Engineer: The target is an ArsR/SmtB family metalloregulator transcription factor from Actinomycetes: MAAATHPSMESLNLPTVLHALADPIRLGLVRLLSDGEERAWGDLDAPIANSTLSYHLKVLRSAGITRTREEGKRCFVRLRNDDLEDRFPGLLTTTLTLASGSATGIAEVGLHSTKQ

The starting nanobody, numbered sequentially along its chain: EVQLQESGGGLVQAGGSLRLSCAASGRTDSILYMGWFRQAPGKEREFVAEITWKSGNTYYADSVKGRFTISRDNAKNTVYLQMNSLKPEDTAVYYCAAITKYSPRYDYWGQGTQVTVSS

Predicted starting complex, target first:
């Protein structure tokens, strides 16, 4: 079964994770996914074109911040919270705390399920 | 190295229930995720359910949401798949699988257990 490739937890690389988080869209995506829920790519509502959204999701996956599950033509994404907290304790939690509320430089990412 | 052994398969009438078990042995402290997959004759193996070992978060294929529940017993290194409201299309060989902290994918698989749902 040819599925999306993810780094193992042991191979997670701090500079790569930090680079992947250093983007307004990717921080917005991580904040949205912080509830631990799995979301279809098509349900994600970001202020960018779909092809650009796919790029950002692939950057997050390659860094090991998210996992992508393919089901037919649909892709689903969720946060690898347990893995990141185990490998880099406090990194994700602190990032999300700083990203909460009115933090400047973070894009608003939501869900299309409300028919926007 | 992780070894997985499924049990609990069998024949059941449509609308019925079964509970599958998967016992993990070996280097079980390395397990990050455990999941269930299934394969019907002539079809590709498909994802059914996954549980994160540490937090207990669960994820399901759309075809089984609301009918199947994955769970784990921390003390026994065992995961379960409770299958309710079974349909003939659920007929398949069900496989338990695991991802460890050293592997980037599901690399450890049980031998499978047959589930047959009669109409």
């Amino acid at each position: 079964m040819a599925a999306a490739t993810h780094p193992s937890m042991e191979s997670l690389n701090l500079p790569t994770v930090l680079h992947a988080l250093a983007d307004p869209i990717r921080l917005g995506l991580v904040r949205l996914l912080s509830d631990g829920e799995e979301r279809a790519w098509g349900d994600l509502d970001a202020p960018i074109a779909n092809s650009t959204l796919s790029y950002h999701l692939k950057v997050l996956r390659s860094a090991g911040i998210t996992r992508t599950r393919e089901e037919g033509k649909r892709c689903f994404v969720r946060l690898r919270n347990d893995d990141l907290e185990d490998r880099f304790p406090g990194l994700l939690t602190t990032t999300l705390t700083l990203a909460s509320g009115s933090a400047t430089g973070i894009a608003e990412v939501g869900l299309h399920s409300t028919k926007q | 190295e992780v070894q997985l052994q499924e049990s609990g398969g069998g024949l059941v009438q449509a609308g019925g229930s079964l509970r599958l078990s998967c016992a993990a042995s070996g280097r079980t402290d390395s397990i990050l995720y455990m999941g269930w997959f299934r394969q019907a004759p002539g079809k590709e193996r498909e994802f059914v359910a996954e549980i994160t070992w540490k937090s207990g978060n669960t994820y399901y294929a759309d075809s089984v949401k609301g009918r199947f529940t994955i769970s784990r017993d921390n003390a026994k290194n065992t995961v379960y798949l409770q299958m309710n409201s079974l349909k003939p299309e659920d007929t398949a060989v069900y496989y338990c699988a695991a991802i460890t902290k050293y592997s980037p994918r599901y690399d450890y698989w049980g031998q499978g257990t047959q589930v047959t749902v009669s109409s």

Analyst: Every structure and outcome here is computed, and none is confirmed by experiment.

Engineer: The first mutant changes the binder's serine 55 to threonine and isoleucine 99 to leucine. Ser55, in CDR2, hydrogen-bonds to target Asp82; Ile99, in CDR3, grazes target Arg67. Does this cost any binding?

Analyst: No, predicted binding holds about level, and the starting design remains the incumbent. Thr55 only brushes Asp82, and Leu99 still grazes Arg67. The binder shifts, and new contacts, including its Asn57 bonding to Asp82, may offset those lost.

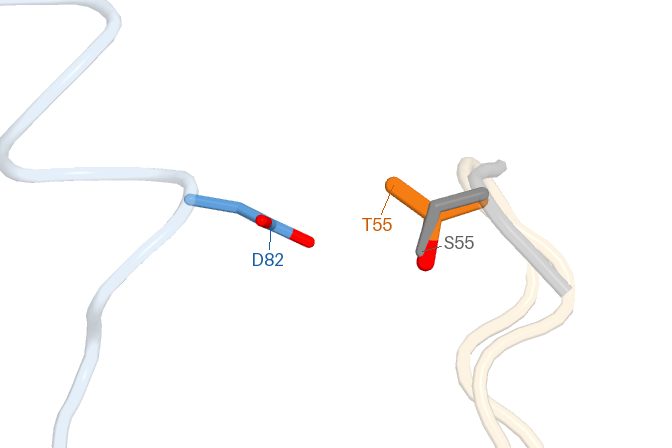
Serine 55 to threonine near Asp82, with the old binder laid onto the new pose; old side chains are gray, new ones orange and target residues blue. In every panel, a dashed line is a polar contact in that particular model; some don't hold up in repeat predictions, and the text doesn't count them.

Engineer: Binder Glu50, in CDR2, forms salt bridges with target Arg67 and Arg78. Which way does binding move with glutamate 50 to arginine?

Analyst: Sharply downward in the prediction, with no reliable pose. A positive charge facing those arginines probably turns attraction into repulsion.

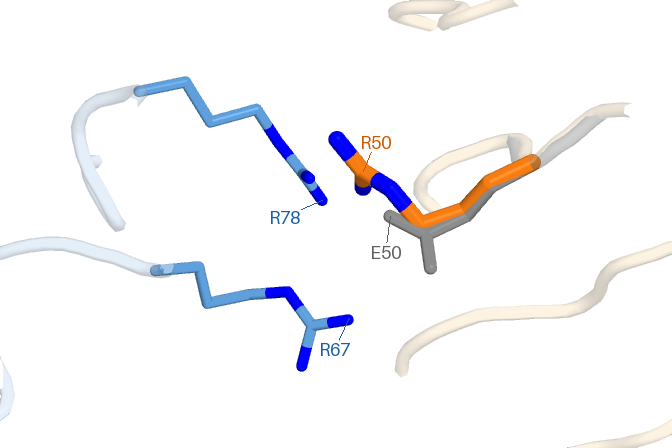
Glutamate 50 to arginine, laid onto the earlier pose, with target Arg67 and Arg78.

Engineer: Next come asparagine 57 to arginine in CDR2 and tyrosine 102 to glutamine in CDR3. Asn57 has no stable contact, while Tyr102 rests against target Glu10. Could they loosen the grip?

Analyst: No, the predicted grip tightens, and this becomes the incumbent. Gln102 keeps the packing and adds a hydrogen bond to Glu10, while Arg57 skims target Asp35 and Gly36. The new bond may help, but the mutations' effects can't be separated.

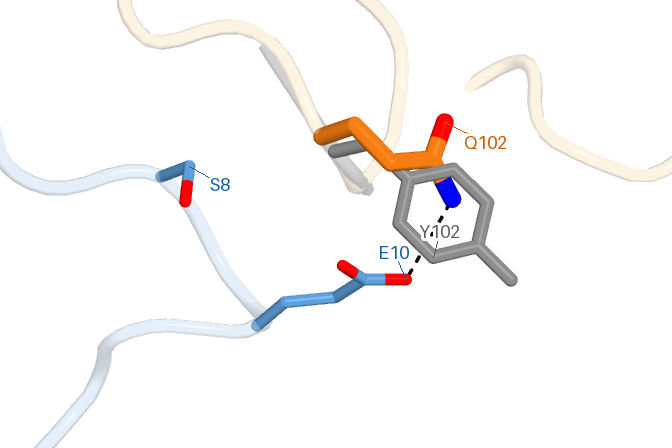
Tyrosine 102 to glutamine, with target Ser8 and Glu10.

Engineer: Binder Tyr33, in CDR1, lies against target Arg67 and hydrogen-bonds to Asp83. Tyr59, in CDR2, lies against target Glu38 and Arg78, bonding to Arg78 and the Gly36 backbone. How do you rate tyrosine 33 to lysine with tyrosine 59 to histidine?

Analyst: It hurts predicted binding badly, leaving no trustworthy pose. Lysine would put positive charge beside Arg67, and histidine may be too short for Tyr59's bonds. Either could be responsible.

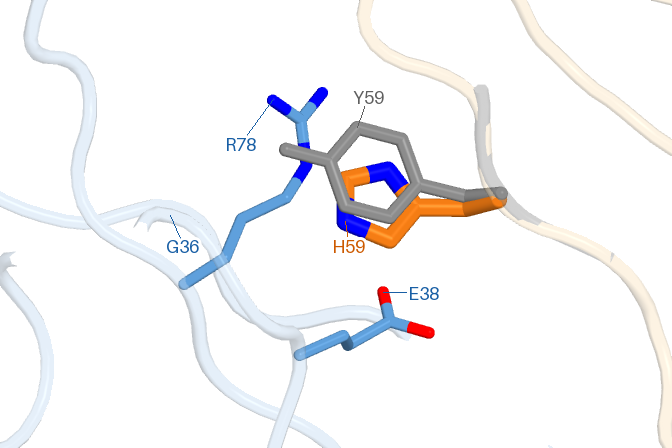
Tyrosine 59 to histidine, laid onto the earlier pose, with target Gly36, Glu38 and Arg78.

Engineer: Is tyrosine 59 to lysine with proline 104 to asparagine deleterious? Tyr59 has those same contacts, and Pro104, in CDR3, lightly touches target His6, Pro7 and Ser8.

Analyst: Yes, severely so in the model, and the pose is uncertain. Losing the ring against Arg78 is a plausible cause, though Asn104 may contribute.

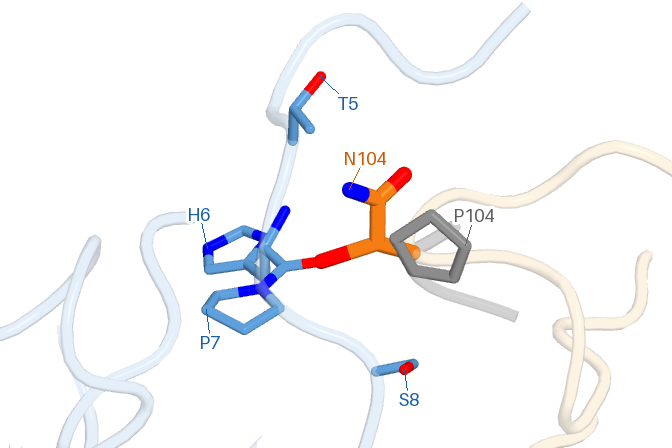
Proline 104 to asparagine, with target Thr5, His6, Pro7 and Ser8.

Engineer: Take arginine 57 to lysine with isoleucine 99 to glutamate. Arg57 skims target Asp35 and Gly36, and Ile99 grazes Arg67. Is this mutant worse than the incumbent?

Analyst: No, it is predicted to bind better and takes over. Lys57 settles against Gly36 and forms a salt bridge with target Glu37, while Glu99 forms one with Arg67. Both replace glancing contact with complementary charge, so either may explain the gain.

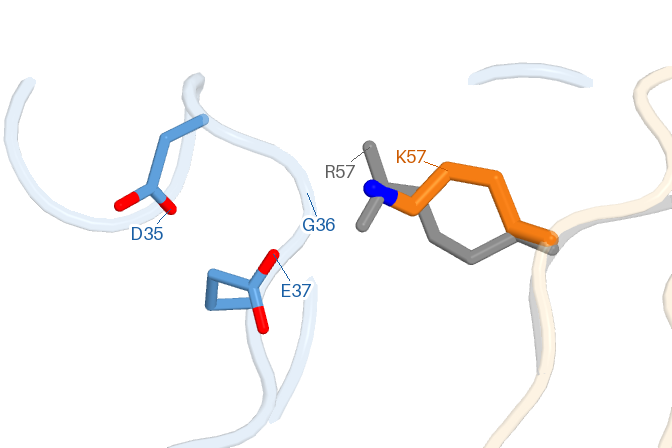
Arginine 57 to lysine, with target Asp35, Gly36 and Glu37.

Engineer: In CDR3, Pro104 brushes target His6 through Ser8, and Arg105 brushes Ala4 and His6. Do proline 104 to alanine and arginine 105 to proline cost us anything?

Analyst: Yes, much of the predicted binding is lost. Ala104 holds no lasting contact, and Pro105 meets target Ala3. The binder shifts, losing Leu32's packing on target Met9 and Tyr33's bond to Asp83. Moving the proline may reshape the loop.

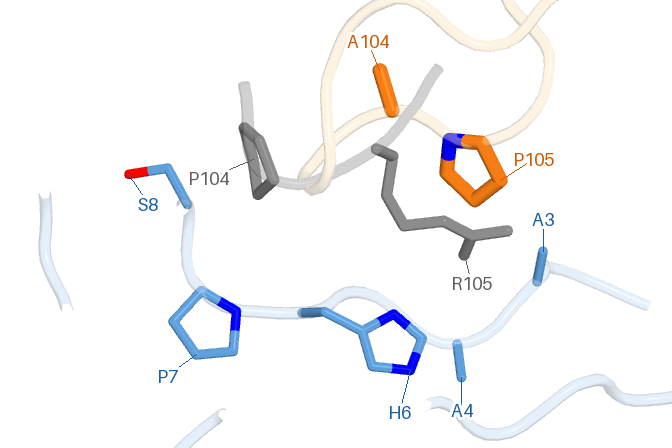
Proline 104 to alanine and arginine 105 to proline, with target Ala3, Ala4 and His6 through Ser8.

Engineer: Where does binding go with glutamine 102 to isoleucine and proline 104 to threonine? Gln102 bonds to target Glu10, and Pro104 brushes His6 through Ser8.

Analyst: Steeply downward, by prediction. Ile102 lies against target Leu12, Arg80 and Asp83 instead, and Thr104 finds no steady partner. Binder Lys101 loses its backbone bonds to target Met9 and Glu10, suggesting the loop has been pulled out of place.

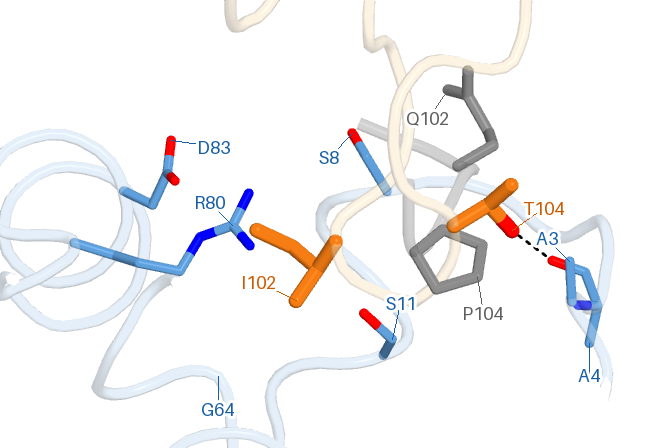
Glutamine 102 to isoleucine and proline 104 to threonine, with the old binder laid onto the new pose, near target Ser8, Arg80 and Asp83.

Engineer: Could tyrosine 33 to glutamine, alone, cost some grip? The tyrosine sits against target Arg67 and Asp83 and bonds to the latter.

Analyst: Yes, the modelled grip loosens. Gln33 bonds to target Arg78 instead, and binder Tyr59 loses its own bond there. Glutamine apparently can't replace a ring that covers Arg67 while its hydroxyl reaches Asp83.

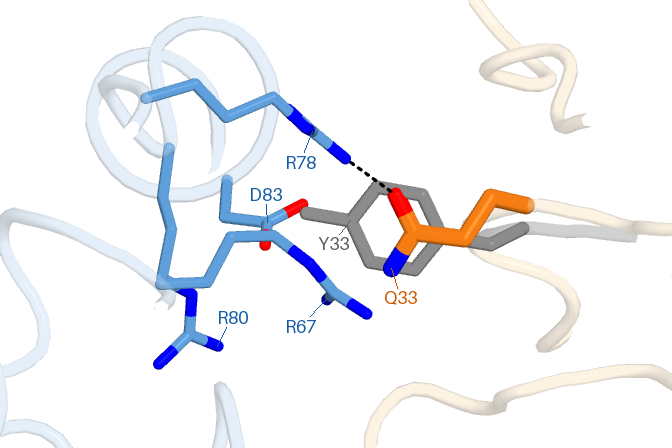
Tyrosine 33 to glutamine, with target Arg67, Arg78, Arg80 and Asp83.

Engineer: Binder Glu99 pairs with target Arg67. Does glutamate 99 to proline help, hurt or do neither?

Analyst: It hurts greatly in the prediction. Pro99 makes only faint contact with Arg67, and binder Lys101 lets go of target Glu10. Besides removing the salt bridge, proline probably constrains the CDR3 backbone unfavorably.

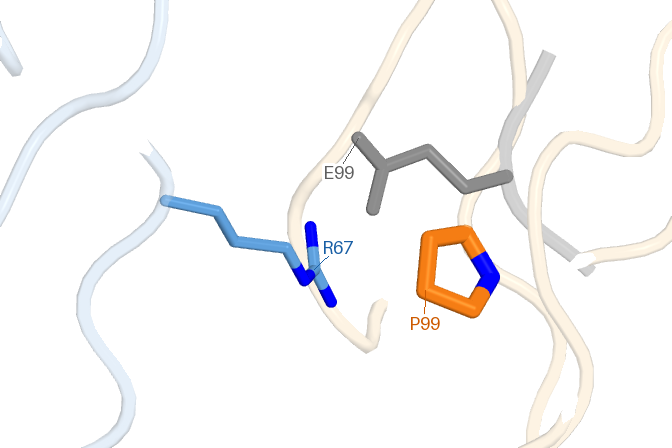
Glutamate 99 to proline, with target Arg67.

Engineer: Now tyrosine 33 to aspartate with lysine 101 to glycine. Tyr33 spans target Arg67 and Asp83, while Lys101 nestles against Met9 and Glu10, bonding backbone to backbone. Is that deleterious?

Analyst: Yes, the predicted loss is large, with no dependable pose. Aspartate lacks the ring and glycine may make CDR3 too flexible, but the blame can't be divided.

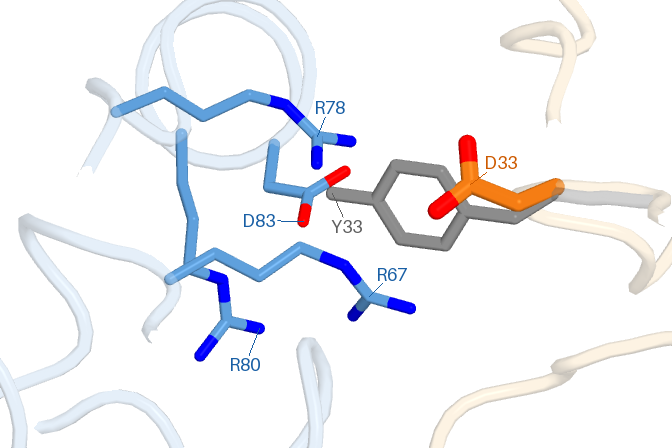
Tyrosine 33 to aspartate, laid onto the earlier pose, with target Arg67, Arg78, Arg80 and Asp83.

Engineer: Is tyrosine 33 to asparagine with threonine 52 to arginine worse than the incumbent? Tyr33 has the same contacts, and Thr52, in CDR2, just reaches target Arg78 and Asp82.

Analyst: Yes, it is predicted to be far worse, and no clear pose emerges. The ring is gone again, and Arg52 could crowd or repel Arg78.

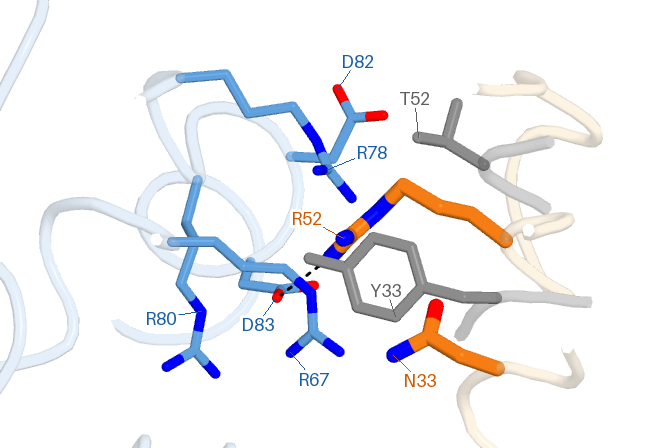
Tyrosine 33 to asparagine and threonine 52 to arginine, with target Arg67, Arg78, Asp82 and Asp83.

Engineer: Is there a cost to threonine 52 to phenylalanine with tyrosine 59 to asparagine? Thr52 skirts target Arg78 and Asp82; Tyr59 engages Gly36, Glu38 and Arg78.

Analyst: Yes, a heavy one in computed binding, again without a credible pose. Phenylalanine may be too bulky and asparagine too short, though neither appears alone.

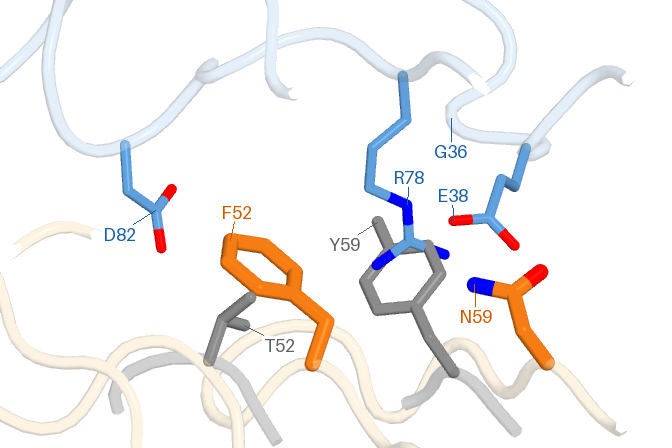
Threonine 52 to phenylalanine and tyrosine 59 to asparagine, with target Gly36, Glu38, Arg78 and Asp82.

Engineer: Binder Lys101 holds the backbone of target Met9 and Glu10, and Gln102 bonds to Glu10. Which direction does binding take with lysine 101 to glycine and glutamine 102 to tryptophan?

Analyst: Far downward, as modelled. Gly101 merely grazes target Ser8 and Met9, and Trp102 leans on Glu10 without a hydrogen bond. Glycine could still make backbone bonds, so their loss suggests a changed loop shape.

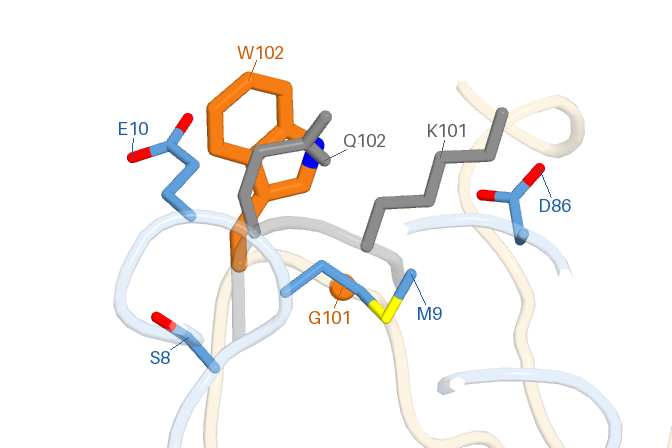
Lysine 101 to glycine and glutamine 102 to tryptophan, with target Ser8, Met9, Glu10 and Asp86.

Engineer: Could proline 104 to threonine, by itself, weaken the grip? The proline only brushes target His6 through Ser8.

Analyst: No, the predicted grip tightens, making this the incumbent. Thr104 lies against His6 and bonds with it backbone to backbone, plausibly because threonine has the amide hydrogen that proline lacks. Binder Arg105 now meets target Thr5, though Lys57 and Lys101 give up some packing. The earlier loss with Thr104 therefore points to Ile102, or to that combination.

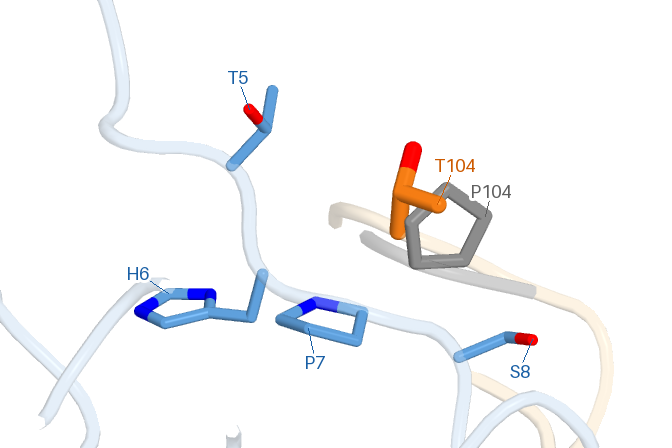
Proline 104 to threonine, with target Thr5, His6, Pro7 and Ser8.

Engineer: How would you rate lysine 57 to arginine with glutamine 102 to lysine? Lys57 pairs with target Glu37, and Gln102 bonds to Glu10.

Analyst: Roughly neutral for predicted binding, so the incumbent stays. Arg57 keeps the salt bridge and bonds to the backbone of target Asp35 and Gly36. Lys102 touches Glu10 without a hydrogen bond. Gains and losses may cancel.

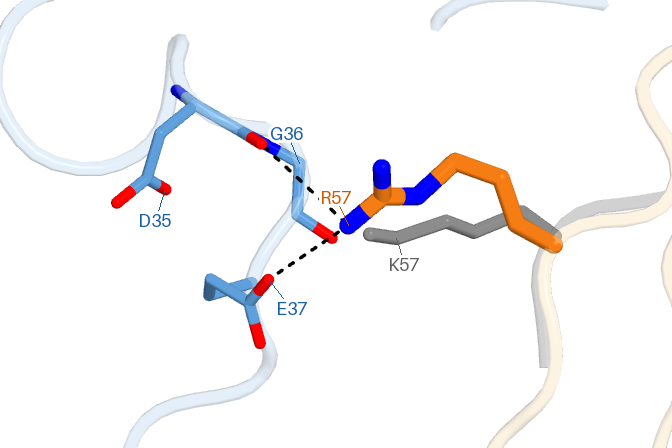
Lysine 57 to arginine, with target Asp35, Gly36 and Glu37.

Engineer: Is tyrosine 33 to aspartate with lysine 57 to arginine deleterious? Tyr33 links target Arg67 and Asp83, and Lys57 pairs with Glu37.

Analyst: Yes, strongly, according to the prediction. Asp33 forms salt bridges with target Arg67 and Arg78, while Arg57 trades Glu37 for Asp35 and Gly36. Arg57 was tolerated in the previous mutant, so the missing tyrosine is the likelier cause, despite the new charge pairs.

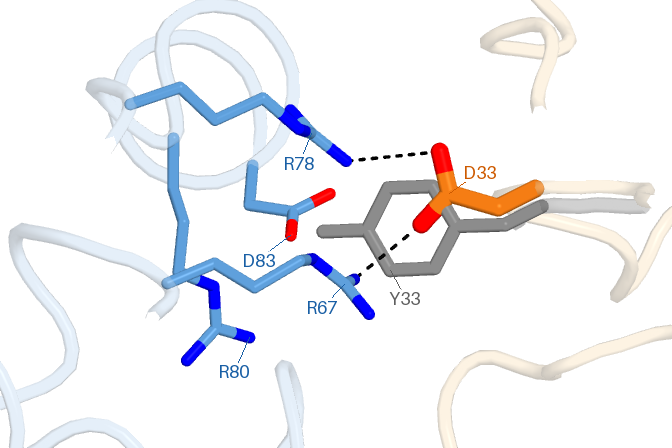
Tyrosine 33 to aspartate, with target Arg67, Arg78, Arg80 and Asp83.

Engineer: Does tyrosine 33 to aspartate with glutamine 102 to lysine bind worse than the incumbent? Tyr33 contacts target Arg67 and Asp83, and Gln102 bonds to Glu10.

Analyst: Yes, far worse by prediction, with no settled pose. Lys102 was also in the neutral mutant, so suspicion again falls on Asp33.

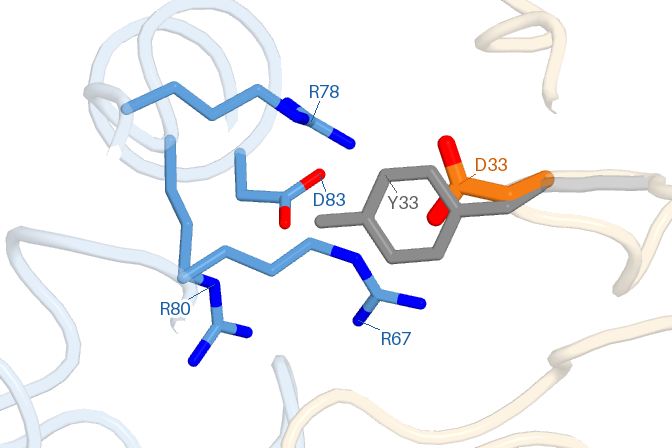
Tyrosine 33 to aspartate, laid onto the earlier pose, with target Arg67, Arg78, Arg80 and Asp83.

Engineer: Do we lose anything with tyrosine 33 to aspartate and glutamate 99 to isoleucine? Tyr33 covers target Arg67 and bonds to Asp83; Glu99 pairs with Arg67.

Analyst: Yes, predicted binding falls a long way. Asp33 bridges to Arg67 and target Arg78 but sits near the like-charged Asp83. Ile99 only grazes target His6 and Arg67, and binder Thr104 and Arg105 lose packing. Aspartate's charge seems a poor substitute for what is removed.

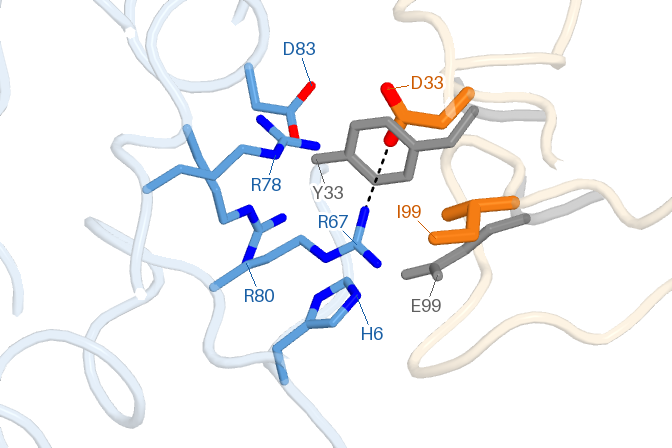
Tyrosine 33 to aspartate and glutamate 99 to isoleucine, with target His6, Arg67, Arg78 and Asp83.

Engineer: Which design is best overall?

Analyst: The one carrying asparagine 57 to lysine, isoleucine 99 to glutamate, tyrosine 102 to glutamine and proline 104 to threonine. It is predicted to bind far better than the start, with a confidently modelled interface.

Its sequence: EVQLQESGGGLVQAGGSLRLSCAASGRTDSILYMGWFRQAPGKEREFVAEITWKSGKTYYADSVKGRFTISRDNAKNTVYLQMNSLKPEDTAVYYCAAETKQSTRYDYWGQGTQVTVSS

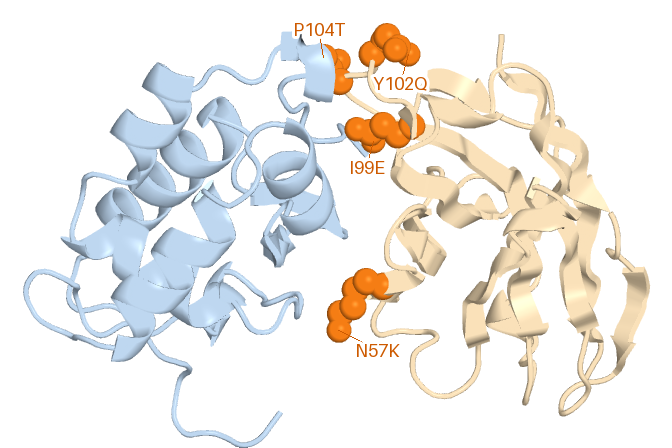
The final complex, with the target pale blue, the binder pale orange and side chains that differ from the start as orange spheres.

Engineer: What does this target want from a binder?

Analyst: The predictions favor acids at binder positions 50 and 99, facing the target's strand arginines: Glu50 pairs with Arg67 and Arg78, and Glu99 with Arg67. They favor tyrosines alongside, at 33 spanning Arg67 and Asp83, and at 59 against Gly36, Glu38 and Arg78. Position 57 suits lysine or arginine near target Glu37.

Along the target's N-terminal stretch, they favor backbone pairing from CDR3, with Lys101 on Met9 and Glu10 and Thr104 on His6, plus a polar side chain such as glutamine at 102. Binder Leu32, Phe47, Ser55 and Asp62 add contacts with target Met9, Arg69, Asp82 and Arg74, respectively.

The predictions disfavor arginine at 50, proline at 99 and replacing Tyr33, even when the substitute gains salt bridges. Replacing Tyr59, bulk at 52, glycine at 101, isoleucine or tryptophan at 102 and proline at 105 also look risky, though each appeared only alongside another mutation.